# Reshaping an antibody interface against a pyridoxamine 5'-phosphate oxidase domain protein

Our starting design is an antibody Fv that sits on its target mainly through the heavy chain (HC), with the light chain (LC) adding mostly polar contacts. The target is a pyridoxamine 5'-phosphate oxidase N-terminal domain-containing protein from Pseudomonadota.

Here is the target: MPEAHMARVRELLAGHSTITLATVHEGHSWAAAVFYASDADLNLYFVSDLKTRHGRDLHHDARVTGAVNHDVSTWGEVIGLQIEGRAVVLEGEGRLNALDTYLKKFPDVQRLFDKPKDASERVIAERLQRAPFWRLTPSWLRLIDSTKGFGWKWETPLPL

And here is the starting design: VH: QVQLVQSGAEVKKPGASVKVSCKASGYLFMFYAFHWVRQAPGQRLEWMGWINMTTRATKYSQKFQGRVTITRDTSASTAYMELSSLRSEDTAVYYCAGELLIFIYEPIGEYWGQGTLVTVSS VL: DIQMTQSPSTLSASVGDRVTITCRASQSIDDGLAWYQQKPGKAPKLLIYDASNLESGVPSRFSGSGSGTEFTLTISSLQPDDFATYYCQQTYREPFTFGQGTKVEIK

The predicted pose of the binder on its target:
């Protein structure tokens, strides 16, 4: 049932902290991990400096793929998510919504952001206040869950 | 300025072990990656190993493999580097260096501890 | 291991001079290179990452360029605070090796 698979996807996204992004510029691919938070529509929000290799790549071409995987030792345990979509830098209200979503996923960062205890934490909080936030809007996904049988997968374009 | 705070200087005999600590900003500790880098007198900086605090994954320079162990204590917001079977050539300043992976997910020394002098003499 | 070779080992310069330091990798490291400044008795300070990206809070007179095997750190107009030793580090593959350093001295 599509609703059950989507619930599994949301559970997997909520249970993982990083996604590996694959970006492309001038025929050259690049991979970089970022911390992310997701919403109910499977948008992924992440922080990254605009000058990173993946940031520069995405500025030229917003098309992106991403992968979230369990770290497993056997093929029968493979569980992962593959996402295709577009990632863009957010401004204004969109950035505020991304920041809010991100902080809700990471309570320790939320506490530091709201109530820094010392000068070191204030520096981090100020950096986060000005940091670029990005949104990956998914257009396609594949769920892989080997616990349901070897080679089991579920794929769908998004939105449903 | 974000600071990493290291344990104090140590004097050791050849064959002993040393364990150097590096304390980071509190509950964001799991978002750090730490490198351990040493500098012997008059020598270049030498990378020893790395730990990702989120995953606990470690990697060691082959030169130190078998003698170095990098660990963490999440409740103390502290990373540790232990170097065993010390020799006189291990006399150096030992640095922890790291980054808060939220902003830049790269293997760089964005923040540095003050350094810990370890002296190995008979 | 990827070997990093800096040149020159020592450089004498005056305030206001344009200073150029080079770093060569024994194999391609793409743009995986960082530059650090170190003063006596102090920890290194990050200046540049990914060959050309200026770290937050670092003066704009510092710049980095290069890719592959050849890299350059430039100080456009040397200031009194810039007399120090400079190190490159490849960040492409473990072990993340450093160059031998370039000491920038007052002329």

Numbering runs sequentially along each chain, without an antibody scheme. Every structure and change in binding we discuss is computed, not measured.

In CDR-H3, HC Phe103 nestles among target Val47, Ile124, Arg127, Leu128 and Ala131, while its backbone hydrogen-bonds to that of target Asp49. Beside it, HC Ile102 meets target Val47, and HC Tyr105 meets target Ala33. In CDR-H1, HC Leu28 and Phe31 cover a largely hydrophobic patch that includes target Phe35, Phe106, Val109 and Leu112. Salt bridges join HC Glu110 to target Arg127, LC Asp30 to target Arg53, and LC Asp31 to target Arg56.

Each variant is made from, and compared with, the best design so far, which we call the parent sequence.

## HC Phe103→Gln and LC Asn53→Asp

The predicted effect of HC Phe103→Gln with LC Asn53→Asp on binding is strongly detrimental. The variant cannot be placed reliably, so we reason from the old contacts. Glutamine puts a polar amide where a ring lay among mostly nonpolar side chains, and aspartate replaces a residue that hydrogen-bonded to the backbone of target Lys51. Losing the ring is a plausible cause, but the substitutions cannot be separated.

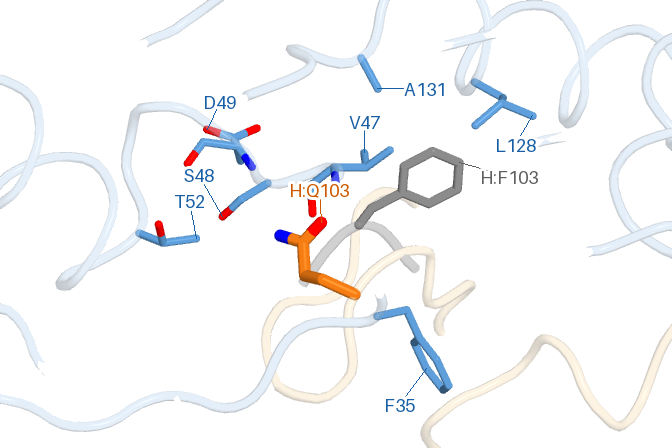
HC Phe103→Gln is shown with the old side chain gray, the new one orange, and target residues, including Val47, Asp49 and Leu128, blue. Throughout, dashed lines are the polar contacts of just the one model drawn; the text goes by what most predictions agree on, which may be fewer bonds.

## HC Phe103→Glu and HC Tyr111→Trp

HC Phe103→Glu and HC Tyr111→Trp, placed in the parent sequence, shift predicted binding very unfavorably. Again, no dependable arrangement emerges. Burying glutamate in the phenylalanine's place would mean stripping water from a charge, which is costly. Tryptophan, meanwhile, replaces a tyrosine that hydrogen-bonded to target Arg127. Either could contribute.

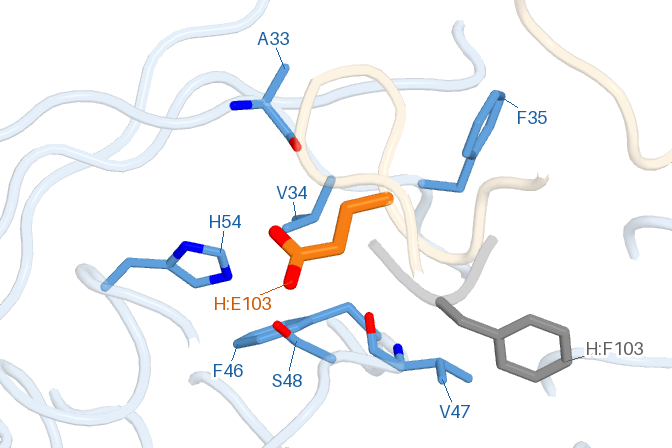
HC Phe103→Glu is laid onto the parent's pose, near target Phe35, Val47 and Ser48.

## HC Tyr32→Arg and HC Leu101→Gly

When HC Tyr32→Arg and HC Leu101→Gly enter the parent sequence, modelled binding is greatly weakened. The tyrosine only grazed target Ile124, and the leucine rested on target Phe35. The new contacts are uncertain. Glycine removes hydrophobic surface and may loosen CDR-H3, while arginine may bring a charge too near nonpolar target surface.

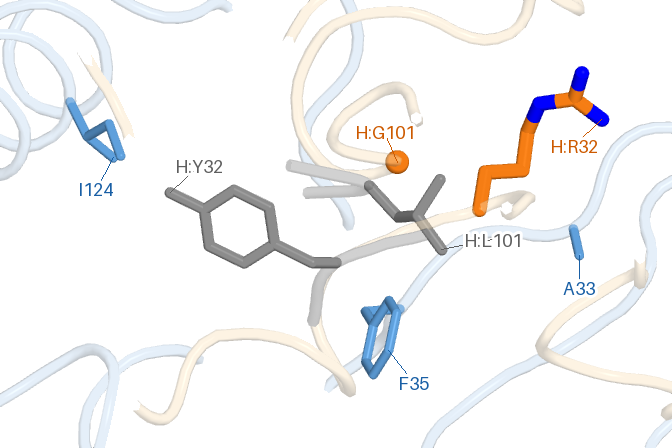
HC Leu101→Gly and HC Tyr32→Arg appear with target Ala33, Phe35 and Ile124.

## HC Tyr105→Gly and LC Asn53→Asp

HC Tyr105→Gly with LC Asn53→Asp is a large predicted loss for binding. There is no trustworthy complex to inspect, but glycine deletes the ring that lay against target Ala33 and adds flexibility. We have now seen LC Asp53 in two poor variants, so it remains a suspect too, although an acid near target Lys51 might look attractive.

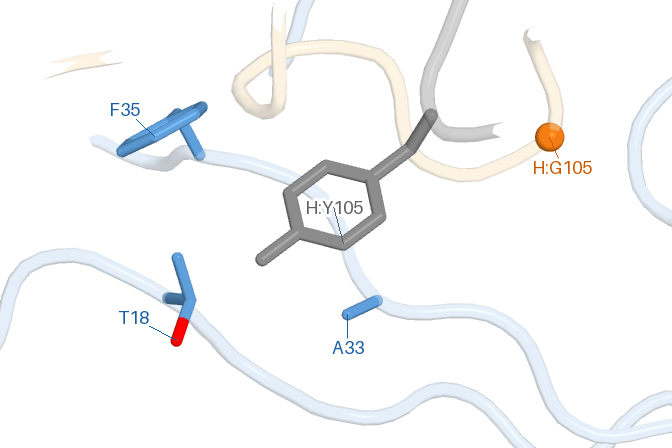
HC Tyr105→Gly is overlaid on the parent's pose beside target Thr18, Ala33 and Phe35.

## HC Phe103→Arg and HC Tyr105→Leu

Introducing HC Phe103→Arg and HC Tyr105→Leu is expected to lower binding sharply. Both rings go at once, one from the pocket around target Val47 and Leu128, the other from target Ala33, and the antibody finds no convincing position. Arginine's charged tip probably suits that pocket poorly, especially beside target Arg127. We still keep the starting design.

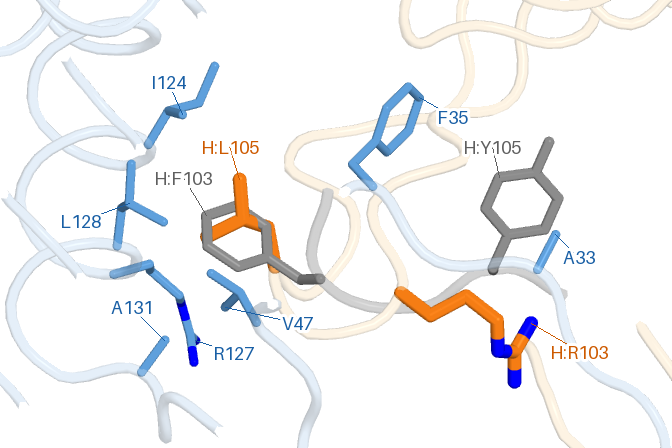
HC Phe103→Arg and HC Tyr105→Leu are drawn with target residues including Ala33, Val47, Arg127 and Leu128.

## HC Asn52→His and HC Thr54→Glu

The computed effect of HC Asn52→His with HC Thr54→Glu on binding is favorable. The asparagine had no lasting contact, whereas histidine lies against target Phe35. Glutamate keeps threonine's contact with that ring and also reaches target Ser17. Elsewhere, HC Val2 and Leu28 let go of target Ile124.

Fuller coverage around target Phe35 by these larger CDR-H2 side chains may outweigh that loss, though we cannot credit either alone. Both substitutions join the parent sequence.

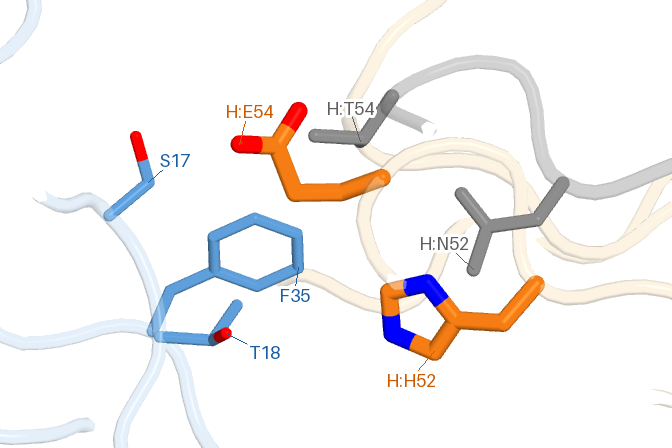
HC Thr54→Glu and HC Asn52→His appear with target Ser17, Thr18 and Phe35.

## HC Glu110→Tyr and LC Asp50→Trp

Placed in the new parent sequence, HC Glu110→Tyr and LC Asp50→Trp shift modelled binding unfavorably. By now the glutamate only brushes target Arg127, and tyrosine finds no stable partner. In CDR-L2, tryptophan presses on target Asp49 and Lys51, where aspartate hardly reached the lysine.

So added contact need not help. Perhaps removing two acids weakens attraction to the nearby basic residues. We keep neither change.

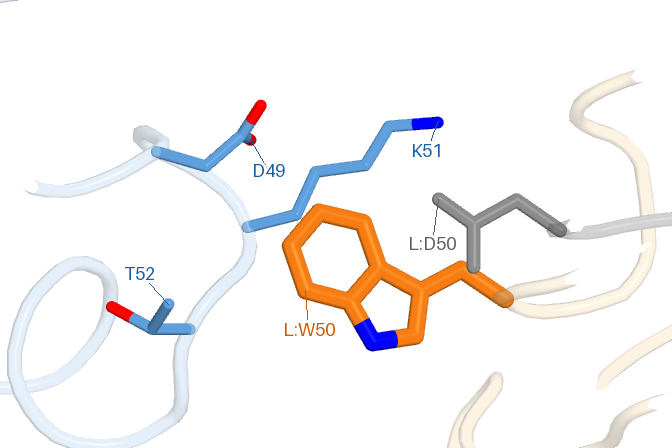
LC Asp50→Trp is shown beside target Asp49, Lys51 and Thr52.

## HC Met30→Arg and LC Tyr92→Trp

When HC Met30→Arg and LC Tyr92→Trp are introduced, predicted binding improves. In CDR-H1, methionine's packing against target Phe35 gives way to glancing arginine contacts with target Ser17, Phe35 and Phe106. In CDR-L3, tryptophan just reaches target Arg56, where tyrosine had no regular contact. HC Gln1 also gains a backbone hydrogen bond to target Asp118.

These modest changes do not clearly explain the gain. Both substitutions are carried forward.

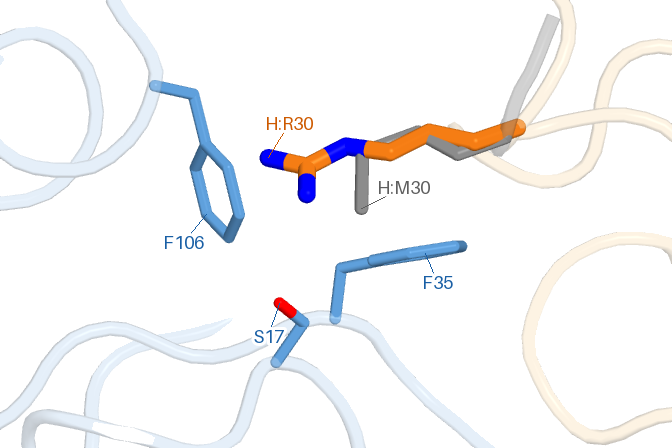
HC Met30→Arg is drawn with target Ser17, Phe35 and Phe106.

## LC Asp31→Glu and LC Gly32→Asp

LC Asp31→Glu with LC Gly32→Asp is a large loss for computed binding. Neither CDR-L1 position holds the target steadily in this parent or in the variant. The differences appear in CDR-H3: HC Ile102 and Phe103 leave target Val47, and HC Tyr105 leaves target Val34, while HC Ile104 picks up target Thr52. This suggests that the light-chain pair disturbs the heavy-chain loop indirectly. The parent sequence stays.

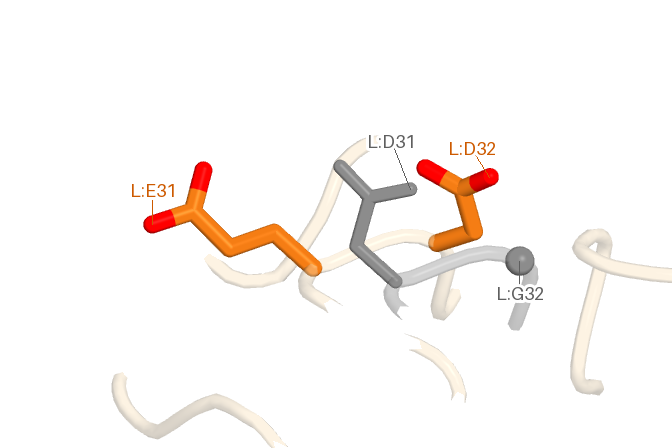
LC Asp31→Glu and LC Gly32→Asp are shown with no target residue close enough to draw.

## HC Ile102→Leu and HC Tyr105→His

Introducing HC Ile102→Leu and HC Tyr105→His is predicted to lower binding. In the parent, HC Tyr105 now lies against target Val34, Ser48, Thr52 and His54 and hydrogen-bonds to the backbone of target Val47. The smaller histidine keeps none of this. Leucine trades target Val47 for target Tyr102 and Val109, and HC Phe103 also loses target Val47.

HC Glu110 regains its salt bridge, but LC Asp50 and Arg93 approach like charges, target Asp49 and Arg53 respectively. Poorer seating of CDR-H3 seems a likely cost, and we set the pair aside.

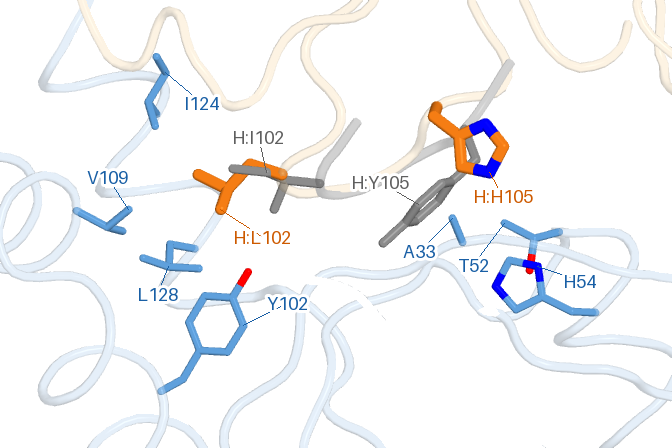
HC Tyr105→His and HC Ile102→Leu appear with target residues including Thr52, His54, Tyr102 and Val109.

## HC Ile102→Leu and LC Gly32→Asp

The predicted effect of HC Ile102→Leu with LC Gly32→Asp on binding is about neutral. Leucine again exchanges target Val47 for target Tyr102, and aspartate skims target Arg56, where glycine had no stable contact.

Unless their effects cancel, both seem tolerated. That points suspicion at the histidine in the previous variant, and at LC Glu31 or its pairing with another acid in the one before. The parent sequence is unchanged.

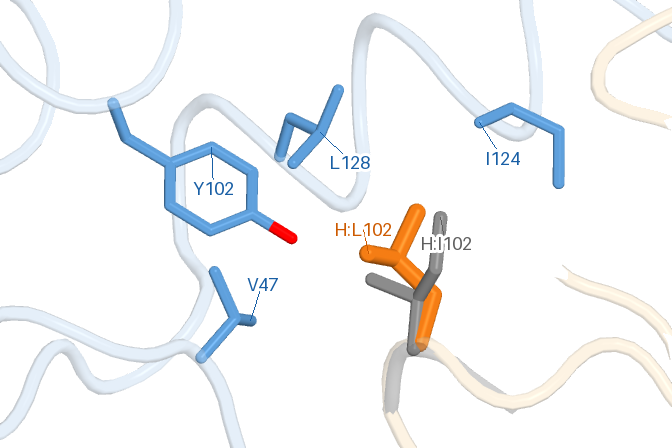
HC Ile102→Leu is shown among target Val47, Tyr102, Ile124 and Leu128.

## HC Tyr105→His and LC Asp31→Glu

HC Tyr105→His and LC Asp31→Glu, placed in the parent sequence, shift expected binding unfavorably. Histidine swaps the tyrosine's contacts for a hydrogen bond to target Arg127. New salt bridges link LC Glu31 to target Lys51 and HC Arg30 to target Asp108, yet HC Ile102 and Phe103 both lose target Val47. The polar gains apparently cannot replace close CDR-H3 packing, so the parent stands.

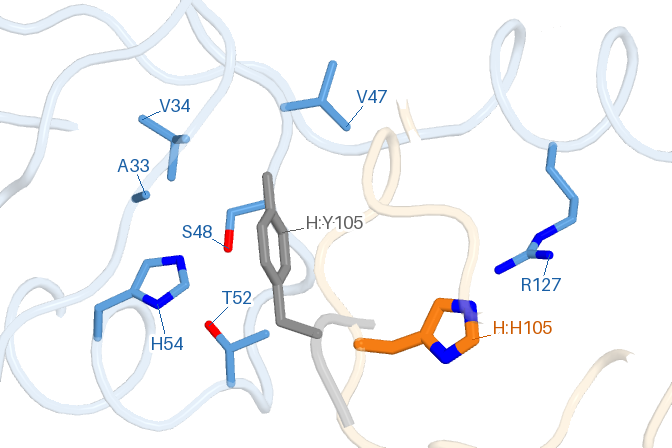
HC Tyr105→His is drawn with target residues including Val34, Val47, His54 and Arg127.

## HC Leu28→Pro and HC Phe31→Tyr

When HC Leu28→Pro and HC Phe31→Tyr are introduced, modelled binding is severely weakened. Proline retains target Asp108 but gives up leucine's contacts with target Val109 and Leu112. Tyrosine keeps phenylalanine's partners and adds a hydrogen bond to target Asp108.

Other contacts rearrange: HC Glu54 loses a hydrogen bond to target Ser17, and HC Ile102 moves from target Val47 to Val109. Proline's short reach and constrained backbone may be responsible, though it is not tested alone. Neither substitution is retained.

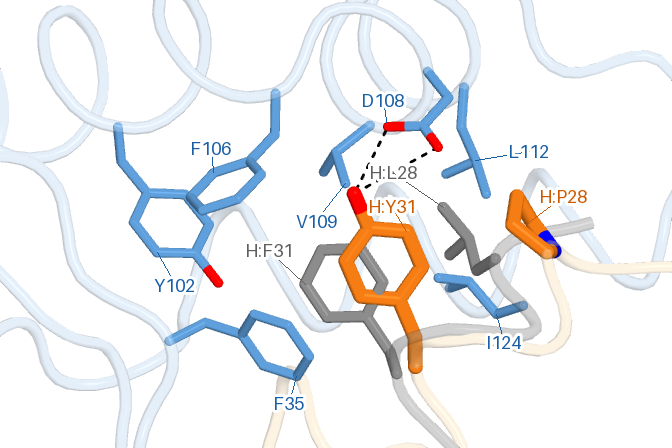
HC Phe31→Tyr and HC Leu28→Pro appear with target residues including Phe35, Asp108, Val109 and Leu112.

## HC Ile102→Tyr and HC Phe103→Tyr

HC Ile102→Tyr with HC Phe103→Tyr is a large predicted loss for binding. Both original residues touched target Val47, and their replacements cannot be positioned with confidence. An extra ring and two hydroxyls may be too bulky or too polar for this site.

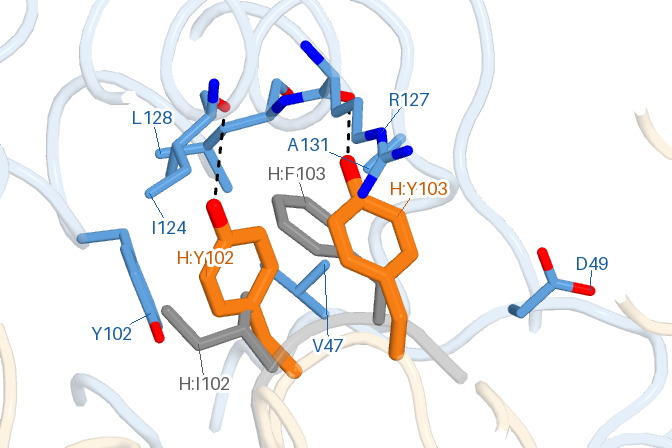
HC Phe103→Tyr and HC Ile102→Tyr are shown with target residues including Val47, Tyr102, Ile124 and Leu128.

## What this target wants from a binder

The best design carries HC Met30→Arg, HC Asn52→His, HC Thr54→Glu and LC Tyr92→Trp. Its predicted binding is far better than the starting design's, and its interface is modelled with confidence.

Here is its sequence: VH: QVQLVQSGAEVKKPGASVKVSCKASGYLFRFYAFHWVRQAPGQRLEWMGWIHMETRATKYSQKFQGRVTITRDTSASTAYMELSSLRSEDTAVYYCAGELLIFIYEPIGEYWGQGTLVTVSS VL: DIQMTQSPSTLSASVGDRVTITCRASQSIDDGLAWYQQKPGKAPKLLIYDASNLESGVPSRFSGSGSGTEFTLTISSLQPDDFATYYCQQTWREPFTFGQGTKVEIK

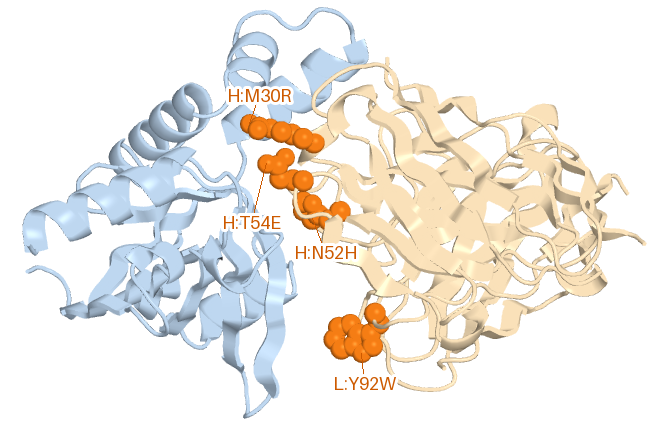
The whole final complex shows the target in pale blue and the binder in pale orange, with side chains that differ from the start as orange spheres.

Because substitutions come in pairs, our lessons about single positions are inferences. The predictions favor a CDR-H3 seated closely around target Val47, with phenylalanine at HC 103 for the hydrophobic pocket and tyrosine at HC 105 for packing and a hydrogen bond to the target backbone. HC 102 suits an aliphatic side chain: isoleucine, or apparently leucine.

They also favor nonpolar HC Leu28 and Phe31 over the patch around target Val109, and HC His52 with Glu54 around target Phe35, the glutamate hydrogen-bonding to target Ser17. HC Arg30 and LC Trp92 are favored together, for less obvious reasons. Salt bridges from HC Arg56 to target Asp71 and from LC Asp30 to target Arg56 supplement this packing.

The predictions disfavor variants with polar or charged replacements at HC 103, smaller residues at HC 105, or glycine or proline in place of packing residues. They also counsel care with CDR-L1 changes that may unseat CDR-H3, and against trading that loop's packing for extra salt bridges.